The starting design is a nanobody that sits against a mostly helical face of a DUF1871 domain-containing protein from Burkholderiaceae, using all three CDR loops and part of its framework.

Target sequence: MKRAFIGLDLEVKKVLLKEWDPIGVGASPEADDEYNSYVQGISRMLREEKTVDELYSYLRWIEVEHIGLDGDELHTRTVAHRLMNLDKATR

Starting nanobody, numbered sequentially along the chain: QVQLQESGGGLVQPGGSLRLSCAASGSLSEFNLVGWYRQAPGKQRELVAAITKSGRTAYADSVKGRFTISRDNAKNTVYLQMNSLKPEDTAVYYCTALDTKELEMYWGQGTQVTVSS

Computed backbone of the complex, before any changes:
Amino acid sequence: MKRAFIGLDLEVKKVLLKEWDPIGVGASPEADDEYNSYVQGISRMLREEKTVDELYSYLRWIEVEHIGLDGDELHTRTVAHRLMNLDKATR
Amino acid sequence: QVQLQESGGGLVQPGGSLRLSCAASGSLSEFNLVGWYRQAPGKQRELVAAITKSGRTAYADSVKGRFTISRDNAKNTVYLQMNSLKPEDTAVYYCTALDTKELEMYWGQGTQVTVSS
Repeated sequence: MKRAFIGLDLEVKKVLLKEWDPIGVGASPEADDEYNSYVQGISRMLREEKTVDELYSYLRWIEVEHIGLDGDELHTRTVAHRLMNLDKATR
Repeated sequence: QVQLQESGGGLVQPGGSLRLSCAASGSLSEFNLVGWYRQAPGKQRELVAAITKSGRTAYADSVKGRFTISRDNAKNTVYLQMNSLKPEDTAVYYCTALDTKELEMYWGQGTQVTVSS
């Protein structure tokens, strides 16, 4: 059973799936949960007021270690800033 | 808690080389990502190079082909070999380590690299 996200977790999931999406799973219904395992860690980083550099490094780690991609450094930095803005909006 | 200590910075001419070292007080094998950030005056910090627990590496586009990150687990040390240095590489270089279990990132105090004629 897939976990339903709400609040900040839901907004983080949306950004990861729609804006980050380093694998390119896009609108595939079967891959809707592709990034779910990272949502709670990112939400915790946002609630704990981690820096954008910490968040960027976490995203880069996922891209390099788990996905096996060199990544798009500008794109991923933009996503990190986007995620940081979610925290400010939901406080 | 881990402490990171950089060494190897200094003044070098364009086209020269430097090797930065980062010694950790704790085991480097416990960190999911170890690497180097740099910050030039008036600019944001940028991730220069990183190496994962499994040995996979990533580099900023501006340093690919010139910089090489490596790790020596026996010495508990990470290195950044910087070749073909350019004035644009002038910055304070910070060693970093990310613990994804605790969601903590550790920083060294930084070492100055200056590339100038």

CDR1 lies against the target's Trp61, CDR2 reaches its Val64 and Glu65, and CDR3 extends from its Arg44 to its Trp61. Framework residues meet the target's Asp53 and Tyr56. All structures here, and all verdicts on whether binding rises, falls or holds, are computed rather than measured. Every edit is to the nanobody.

## Leu33Gln and Arg56Ile

In CDR1, Leu33 rests against target Ser57 and Trp61; in CDR2, Arg56 leans on target Val64. Are Leu33Gln and Arg56Ile good or bad for predicted binding?

Very bad. No reliable placement emerges. Glutamine may be too polar beside the tryptophan, though either edit could be responsible.

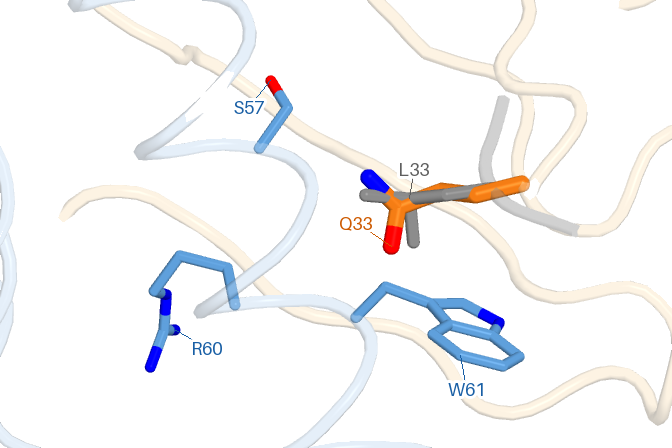
Leu33Gln beside target Ser57, Arg60 and Trp61, with the old side chain gray, the new one orange and target residues blue. Here and below, any dashes link polar atoms that lie close in one sampled model; the description keeps to bonds found in a majority of the models.

## Asn32Ser and Leu98Met

Asn32 touches target Trp61 and hydrogen-bonds to it through the backbone, while CDR3's Leu98 meets target Ser57 and Tyr58. Are Asn32Ser and Leu98Met neutral for modelled binding?

Yes, roughly, so the start remains the running best. Both keep those contacts, probably because a backbone bond needs no particular side chain and methionine resembles leucine.

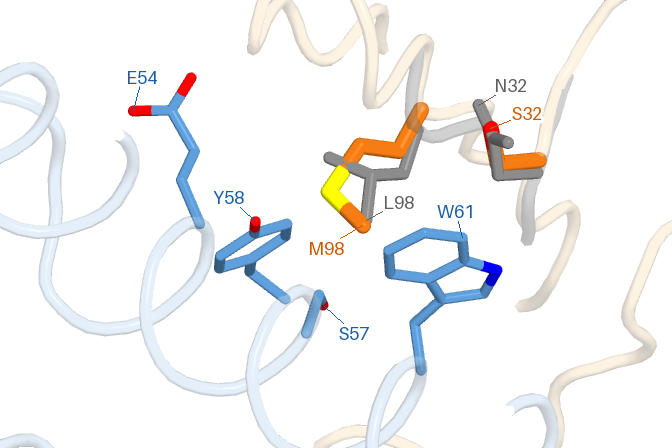
Leu98Met and Asn32Ser near target Ser57, Tyr58 and Trp61.

## Ser54Gln and Leu103Tyr

CDR2's Ser54 hydrogen-bonds to target Glu65, and CDR3's Leu103 nestles among target Gly41, Arg44, Met45 and Tyr58. How do Ser54Gln and Leu103Tyr alter the computed interaction?

They greatly diminish it, leaving the docking uncertain. Both add bulk, which may crowd either site.

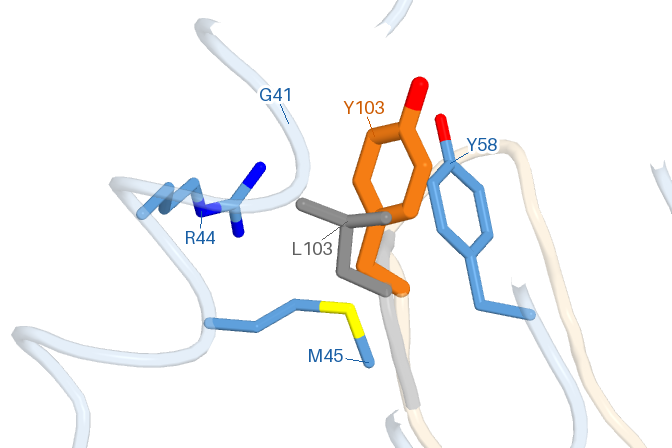
Leu103Tyr, laid onto the earlier pose, among target Gly41, Arg44, Met45 and Tyr58.

## Thr100Ala and Met105Phe

In CDR3, Thr100 touches target Tyr58 and Trp61, and Met105 touches target Glu54 and Ser57. Do Thr100Ala and Met105Phe raise predicted binding?

They do, and this design becomes the running best. Ala100 keeps only target Trp61, while Phe105 lies against target Met45, Lys50 and Glu54. The nanobody's Trp107 gains a hydrogen bond to target Glu54, although its Glu104 loses a salt bridge to target Lys50. The ring may cover nonpolar surface better, but neither edit is tested alone.

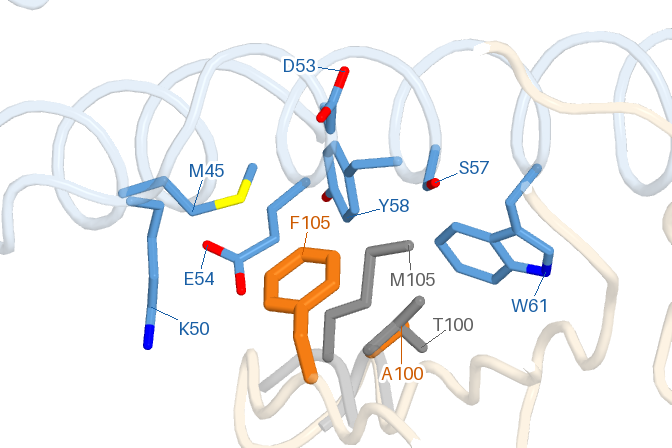
Met105Phe and Thr100Ala with target Met45, Lys50, Glu54, Tyr58 and Trp61.

## Val34Met and Lys53Ser

CDR1's Val34 has no lasting target contact, and CDR2's Lys53 only grazes target Glu65. Good or bad for modelled binding: Val34Met with Lys53Ser?

Bad, by a wide margin. Neither new residue holds the target, and the nanobody's Asn32, Leu47 and Ser54 lose contacts while others gain some. The loops may shift, but the contacts do not explain so large a drop.

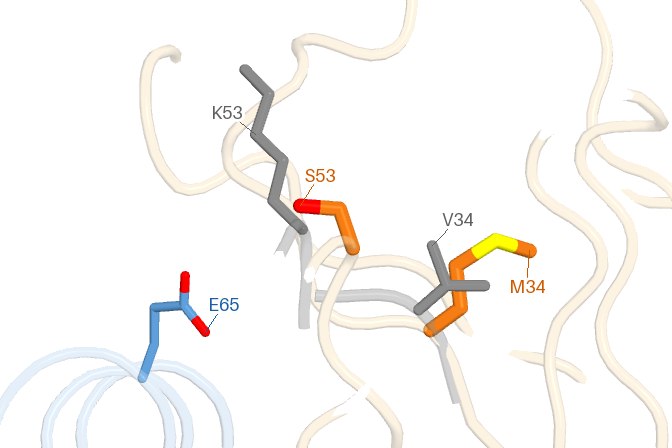
Lys53Ser and Val34Met, shown with target Glu65.

## Lys53Ser and Arg56Lys

Lys53 skims target Glu65, and Arg56 rests on target Val64. Is pairing Lys53Ser with Arg56Lys neutral for computed binding?

Yes, about neutral, and neither is kept. Lys56 still touches target Val64 and hydrogen-bonds to the backbone of target Glu65, perhaps offsetting a backbone bond that the nanobody's Ser54 loses.

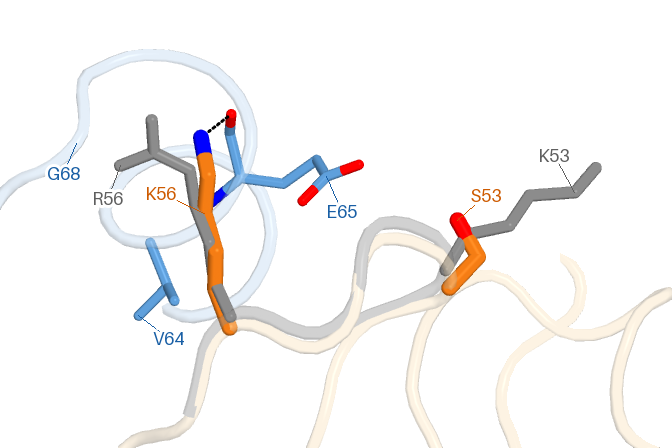
Arg56Lys and Lys53Ser near target Val64, Glu65 and Gly68.

## Thr52Arg and Arg56His

CDR2's Thr52 hydrogen-bonds to target Glu65 and, like Arg56, touches target Val64. What do Thr52Arg and Arg56His do to the predicted interaction?

They weaken it sharply, and no dependable complex forms. Arginine may not fit where threonine sits, despite the nearby acid, though histidine could contribute.

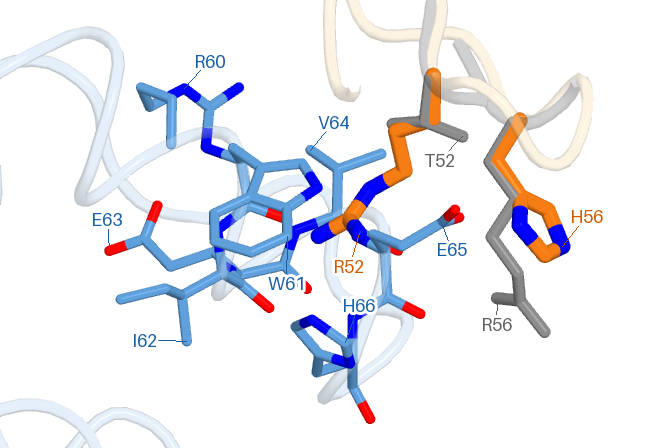
Thr52Arg and Arg56His, laid onto the earlier pose, near target Trp61, Val64 and Glu65.

## Asn32Gln and Ser54Arg

Asn32 holds target Trp61, and Ser54 hydrogen-bonds to target Glu65. Do Asn32Gln and Ser54Arg raise modelled binding?

They don't; they lower it. Gln32 keeps its contacts and Arg54 adds a salt bridge to target Glu65, so the contacts offer no explanation. Immobilizing a long, exposed side chain may cost more than the bridge returns.

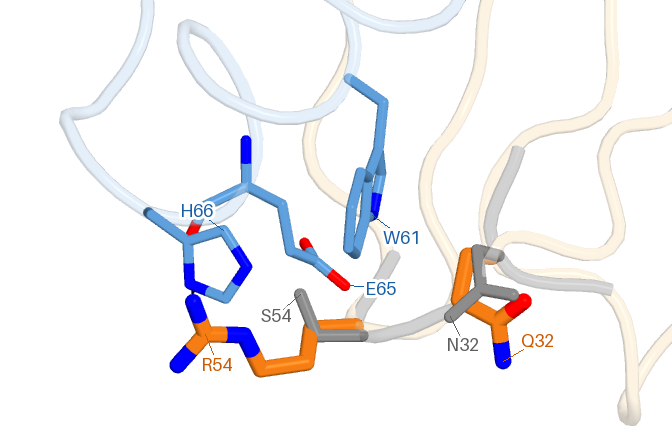
Ser54Arg and Asn32Gln with target Trp61, Glu65 and His66.

## Ala58Pro and Leu103Arg

CDR2's Ala58 touches target Val64, and Leu103 sits between target Arg44, Met45 and Tyr58. Are Ala58Pro and Leu103Arg good or bad for computed binding?

Very bad, with no trustworthy pose. Proline may distort the strand, and arginine would bring positive charge beside target Arg44.

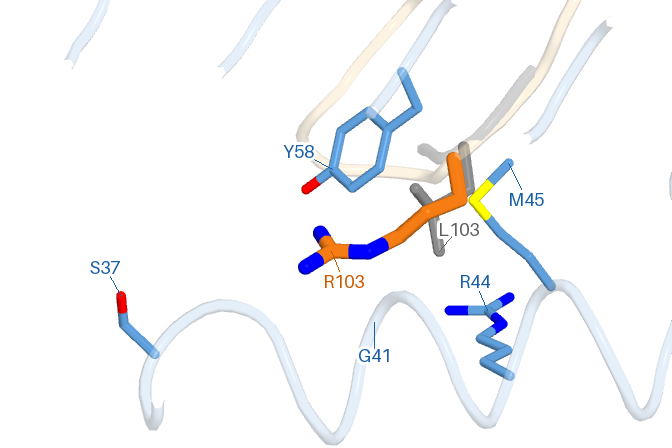
Leu103Arg among target Gly41, Arg44, Met45 and Tyr58.

## Leu33Gly and Ser54Pro

Leu33 covers target Ser57 and Trp61, while Ser54 uses its backbone in bonding to target Glu65. Are Leu33Gly and Ser54Pro neutral for predicted binding?

No, they are strongly detrimental, and the placement becomes unclear. Glycine removes a nonpolar side chain and proline removes a backbone hydrogen-bond donor; either could matter.

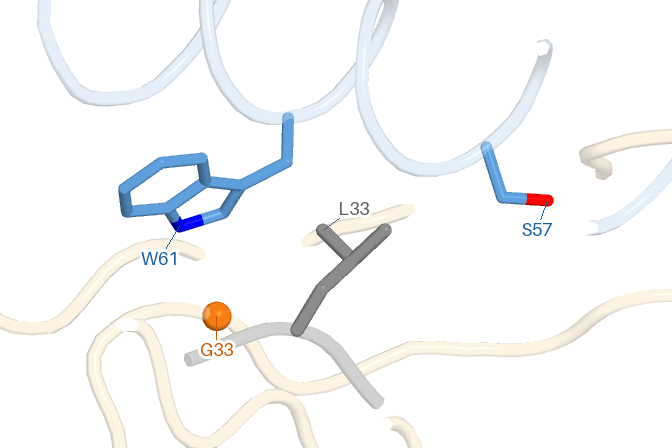
Leu33Gly beside target Ser57 and Trp61.

## Ala100Leu and Phe105Arg

Ala100 touches target Trp61, and Phe105 lies across target Met45, Lys50 and Glu54. How do Ala100Leu and Phe105Arg change the modelled interaction?

It is much diminished, with no convincing arrangement. Leucine may be too large, or arginine ill suited to the methionine and lysine.

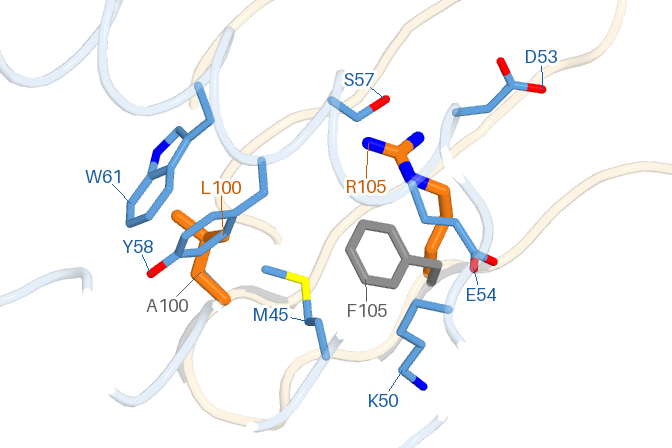
Phe105Arg and Ala100Leu, laid onto the earlier pose, near target Met45, Lys50, Glu54 and Trp61.

## Leu33Glu and Tyr59Ser

Leu33 meets target Ser57 and Trp61, whereas CDR2's Tyr59 merely brushes target Asp70. Do Leu33Glu and Tyr59Ser raise computed binding?

No, it falls steeply. Glu33 keeps target Trp61 but loses target Ser57, and Ser59 stays marginal. Burying a charge is probably costly, though the tyrosine may also support the nanobody's fold.

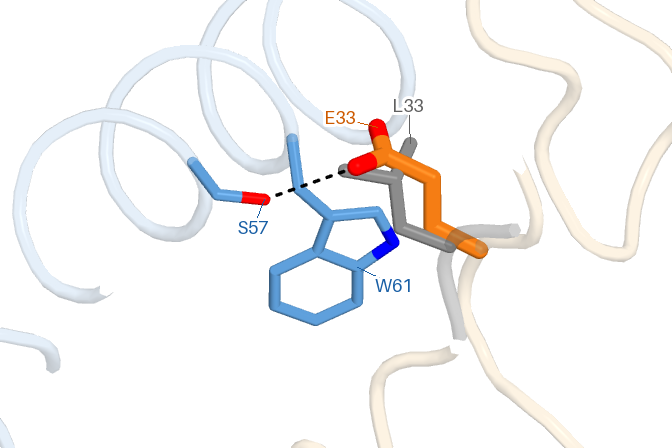
Leu33Glu beside target Ser57 and Trp61.

## Ala100Tyr and Phe105Glu

Ala100 abuts target Trp61, and Phe105 covers target Met45, Lys50 and Glu54. Good or bad for predicted binding: Ala100Tyr with Phe105Glu?

Very bad; the nanobody finds no clear seat. Tyrosine may crowd the tryptophan, and glutamate would replace a nonpolar ring with an acid beside target Glu54.

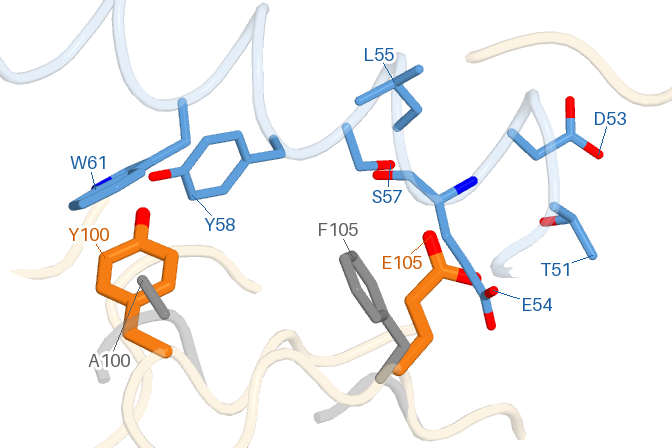
Phe105Glu and Ala100Tyr, laid onto the earlier pose, near target Asp53, Glu54, Tyr58 and Trp61.

## Asn32Asp and Leu103Glu

Asn32 bonds to target Trp61, and Leu103 contacts target Gly41, Arg44, Met45 and Tyr58. Are Asn32Asp and Leu103Glu neutral for modelled binding?

No, they are detrimental. Asp32 loses the backbone bond. Glu103 forms a salt bridge with target Arg44 but gives up target Met45 and Tyr58 and approaches target Glu48. The bridge probably cannot replace the nonpolar contact.

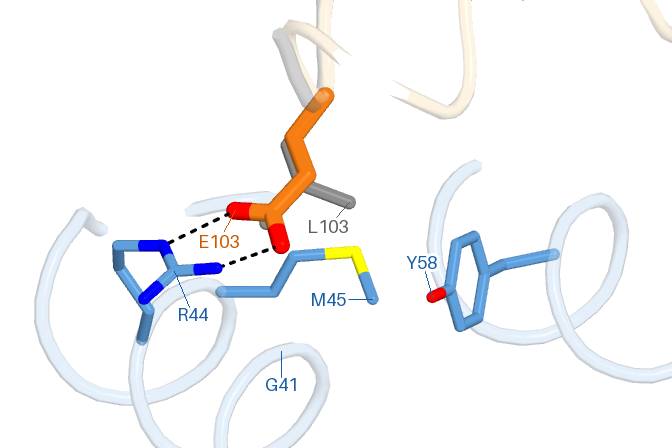
Leu103Glu among target Gly41, Arg44, Met45 and Tyr58.

## Leu98Phe and Lys101Trp

Leu98 now rests against target Tyr58 and Trp61, while CDR3's Lys101 hardly reaches target Arg44. How do Leu98Phe and Lys101Trp affect the computed interaction?

They reduce it greatly, leaving the pose in doubt. Either ring may be too bulky for this loop's fit.

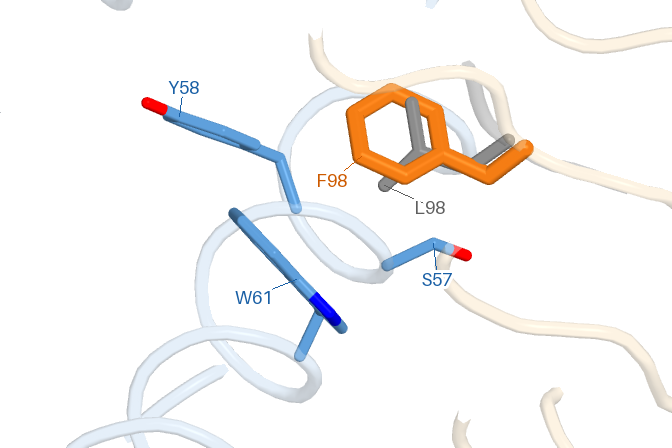
Leu98Phe near target Ser57, Tyr58 and Trp61.

## Asn32Asp and Ala58Leu

Asn32 lies against target Trp61, and Ala58 against target Val64. Do Asn32Asp and Ala58Leu raise predicted binding?

They do, giving a new running best. Asp32 retains the backbone bond here, and Leu58 still meets target Val64. Leucine may cover the valine more fully, but the partners are unchanged and neither edit can be credited separately.

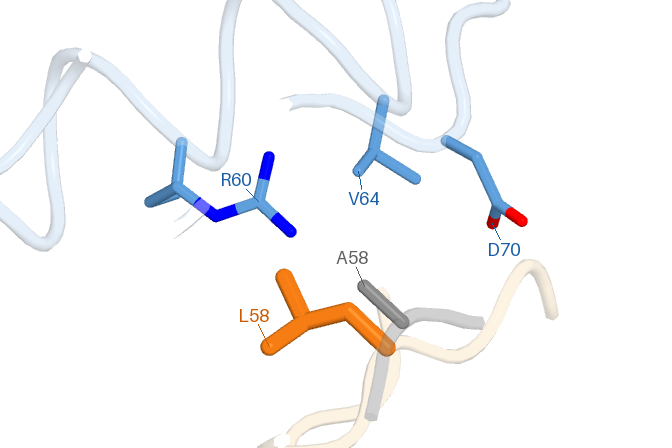
Ala58Leu near target Arg60, Val64 and Asp70.

## Glu30Ile and Arg56Lys

CDR1's Glu30 makes no persistent target contact, and Arg56 touches target Val64. Are Glu30Ile and Arg56Lys good or bad for modelled binding?

Neither, so the running best stands. Ile30 also stays clear. Lys56 adds a salt bridge and hydrogen bond to target Glu65, perhaps too exposed to count for much.

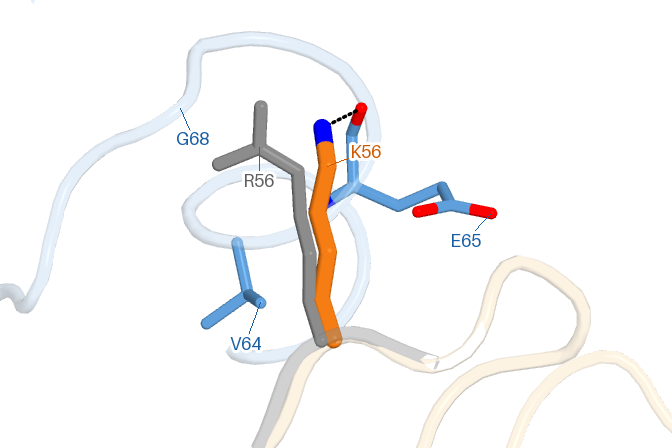
Arg56Lys near target Val64, Glu65 and Gly68.

## Val34Met and Arg56Lys

Val34 stays off the target, while Arg56 leans on target Val64. Are Val34Met and Arg56Lys neutral for computed binding?

Yes, essentially, and neither is kept. Met34 makes no regular contact, and Lys56 bonds to the backbone of target Glu65 as the nanobody's Ser54 loses its backbone bond. Val34Met and Lys53Ser are thus each tolerated alongside Arg56Lys, leaving their poor joint result unexplained.

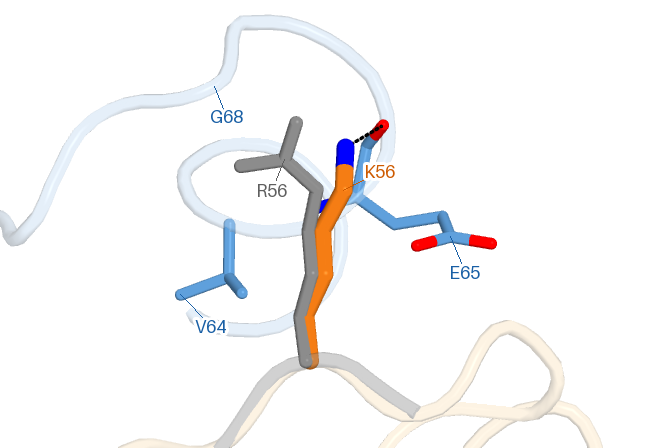
Arg56Lys with target Val64, Glu65 and Gly68.

## The overall best design

The best design carries Asn32Asp, Ala58Leu, Thr100Ala and Met105Phe. It is predicted to bind far better than the start, with a confidently modelled interface.

Final sequence: QVQLQESGGGLVQPGGSLRLSCAASGSLSEFDLVGWYRQAPGKQRELVAAITKSGRTLYADSVKGRFTISRDNAKNTVYLQMNSLKPEDTAVYYCTALDAKELEFYWGQGTQVTVSS

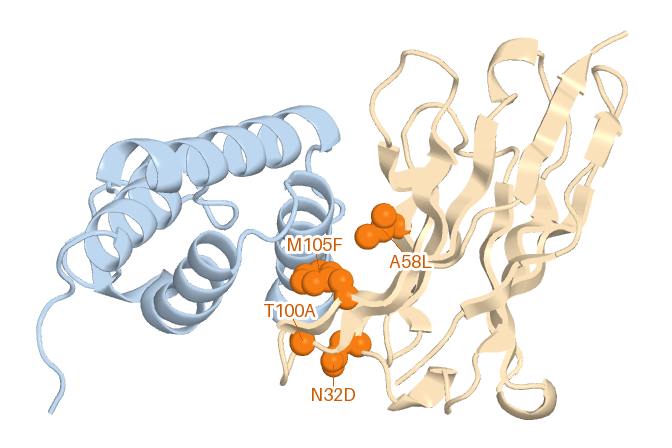
The final complex, with the target pale blue, the nanobody pale orange and changed side chains as orange spheres.

## What this target wants

The predictions favor well-fitted nonpolar side chains, although paired edits make individual assignments tentative. Around target Tyr58 and Trp61, that means nanobody Leu33, leucine or methionine at 98, and a small residue at 100. Nanobody Leu103 and Phe105 suit the patch around target Met45, and Leu58 suits target Val64.

Small hydrogen-bonding residues at nanobody positions 52 and 54 are favored beside target Glu65, with arginine or lysine at 56. Position 32 accepts asparagine, serine or aspartate. Framework Tyr37, Arg45 and Trp107 hold target Asp53 and Glu54, but are never varied.

The predictions argue against charges at nanobody positions 33, 103 and 105, extra bulk at 52, 54, 98 and 100, and proline at 54 or 58. They give no reason to trade nonpolar contact for a salt bridge.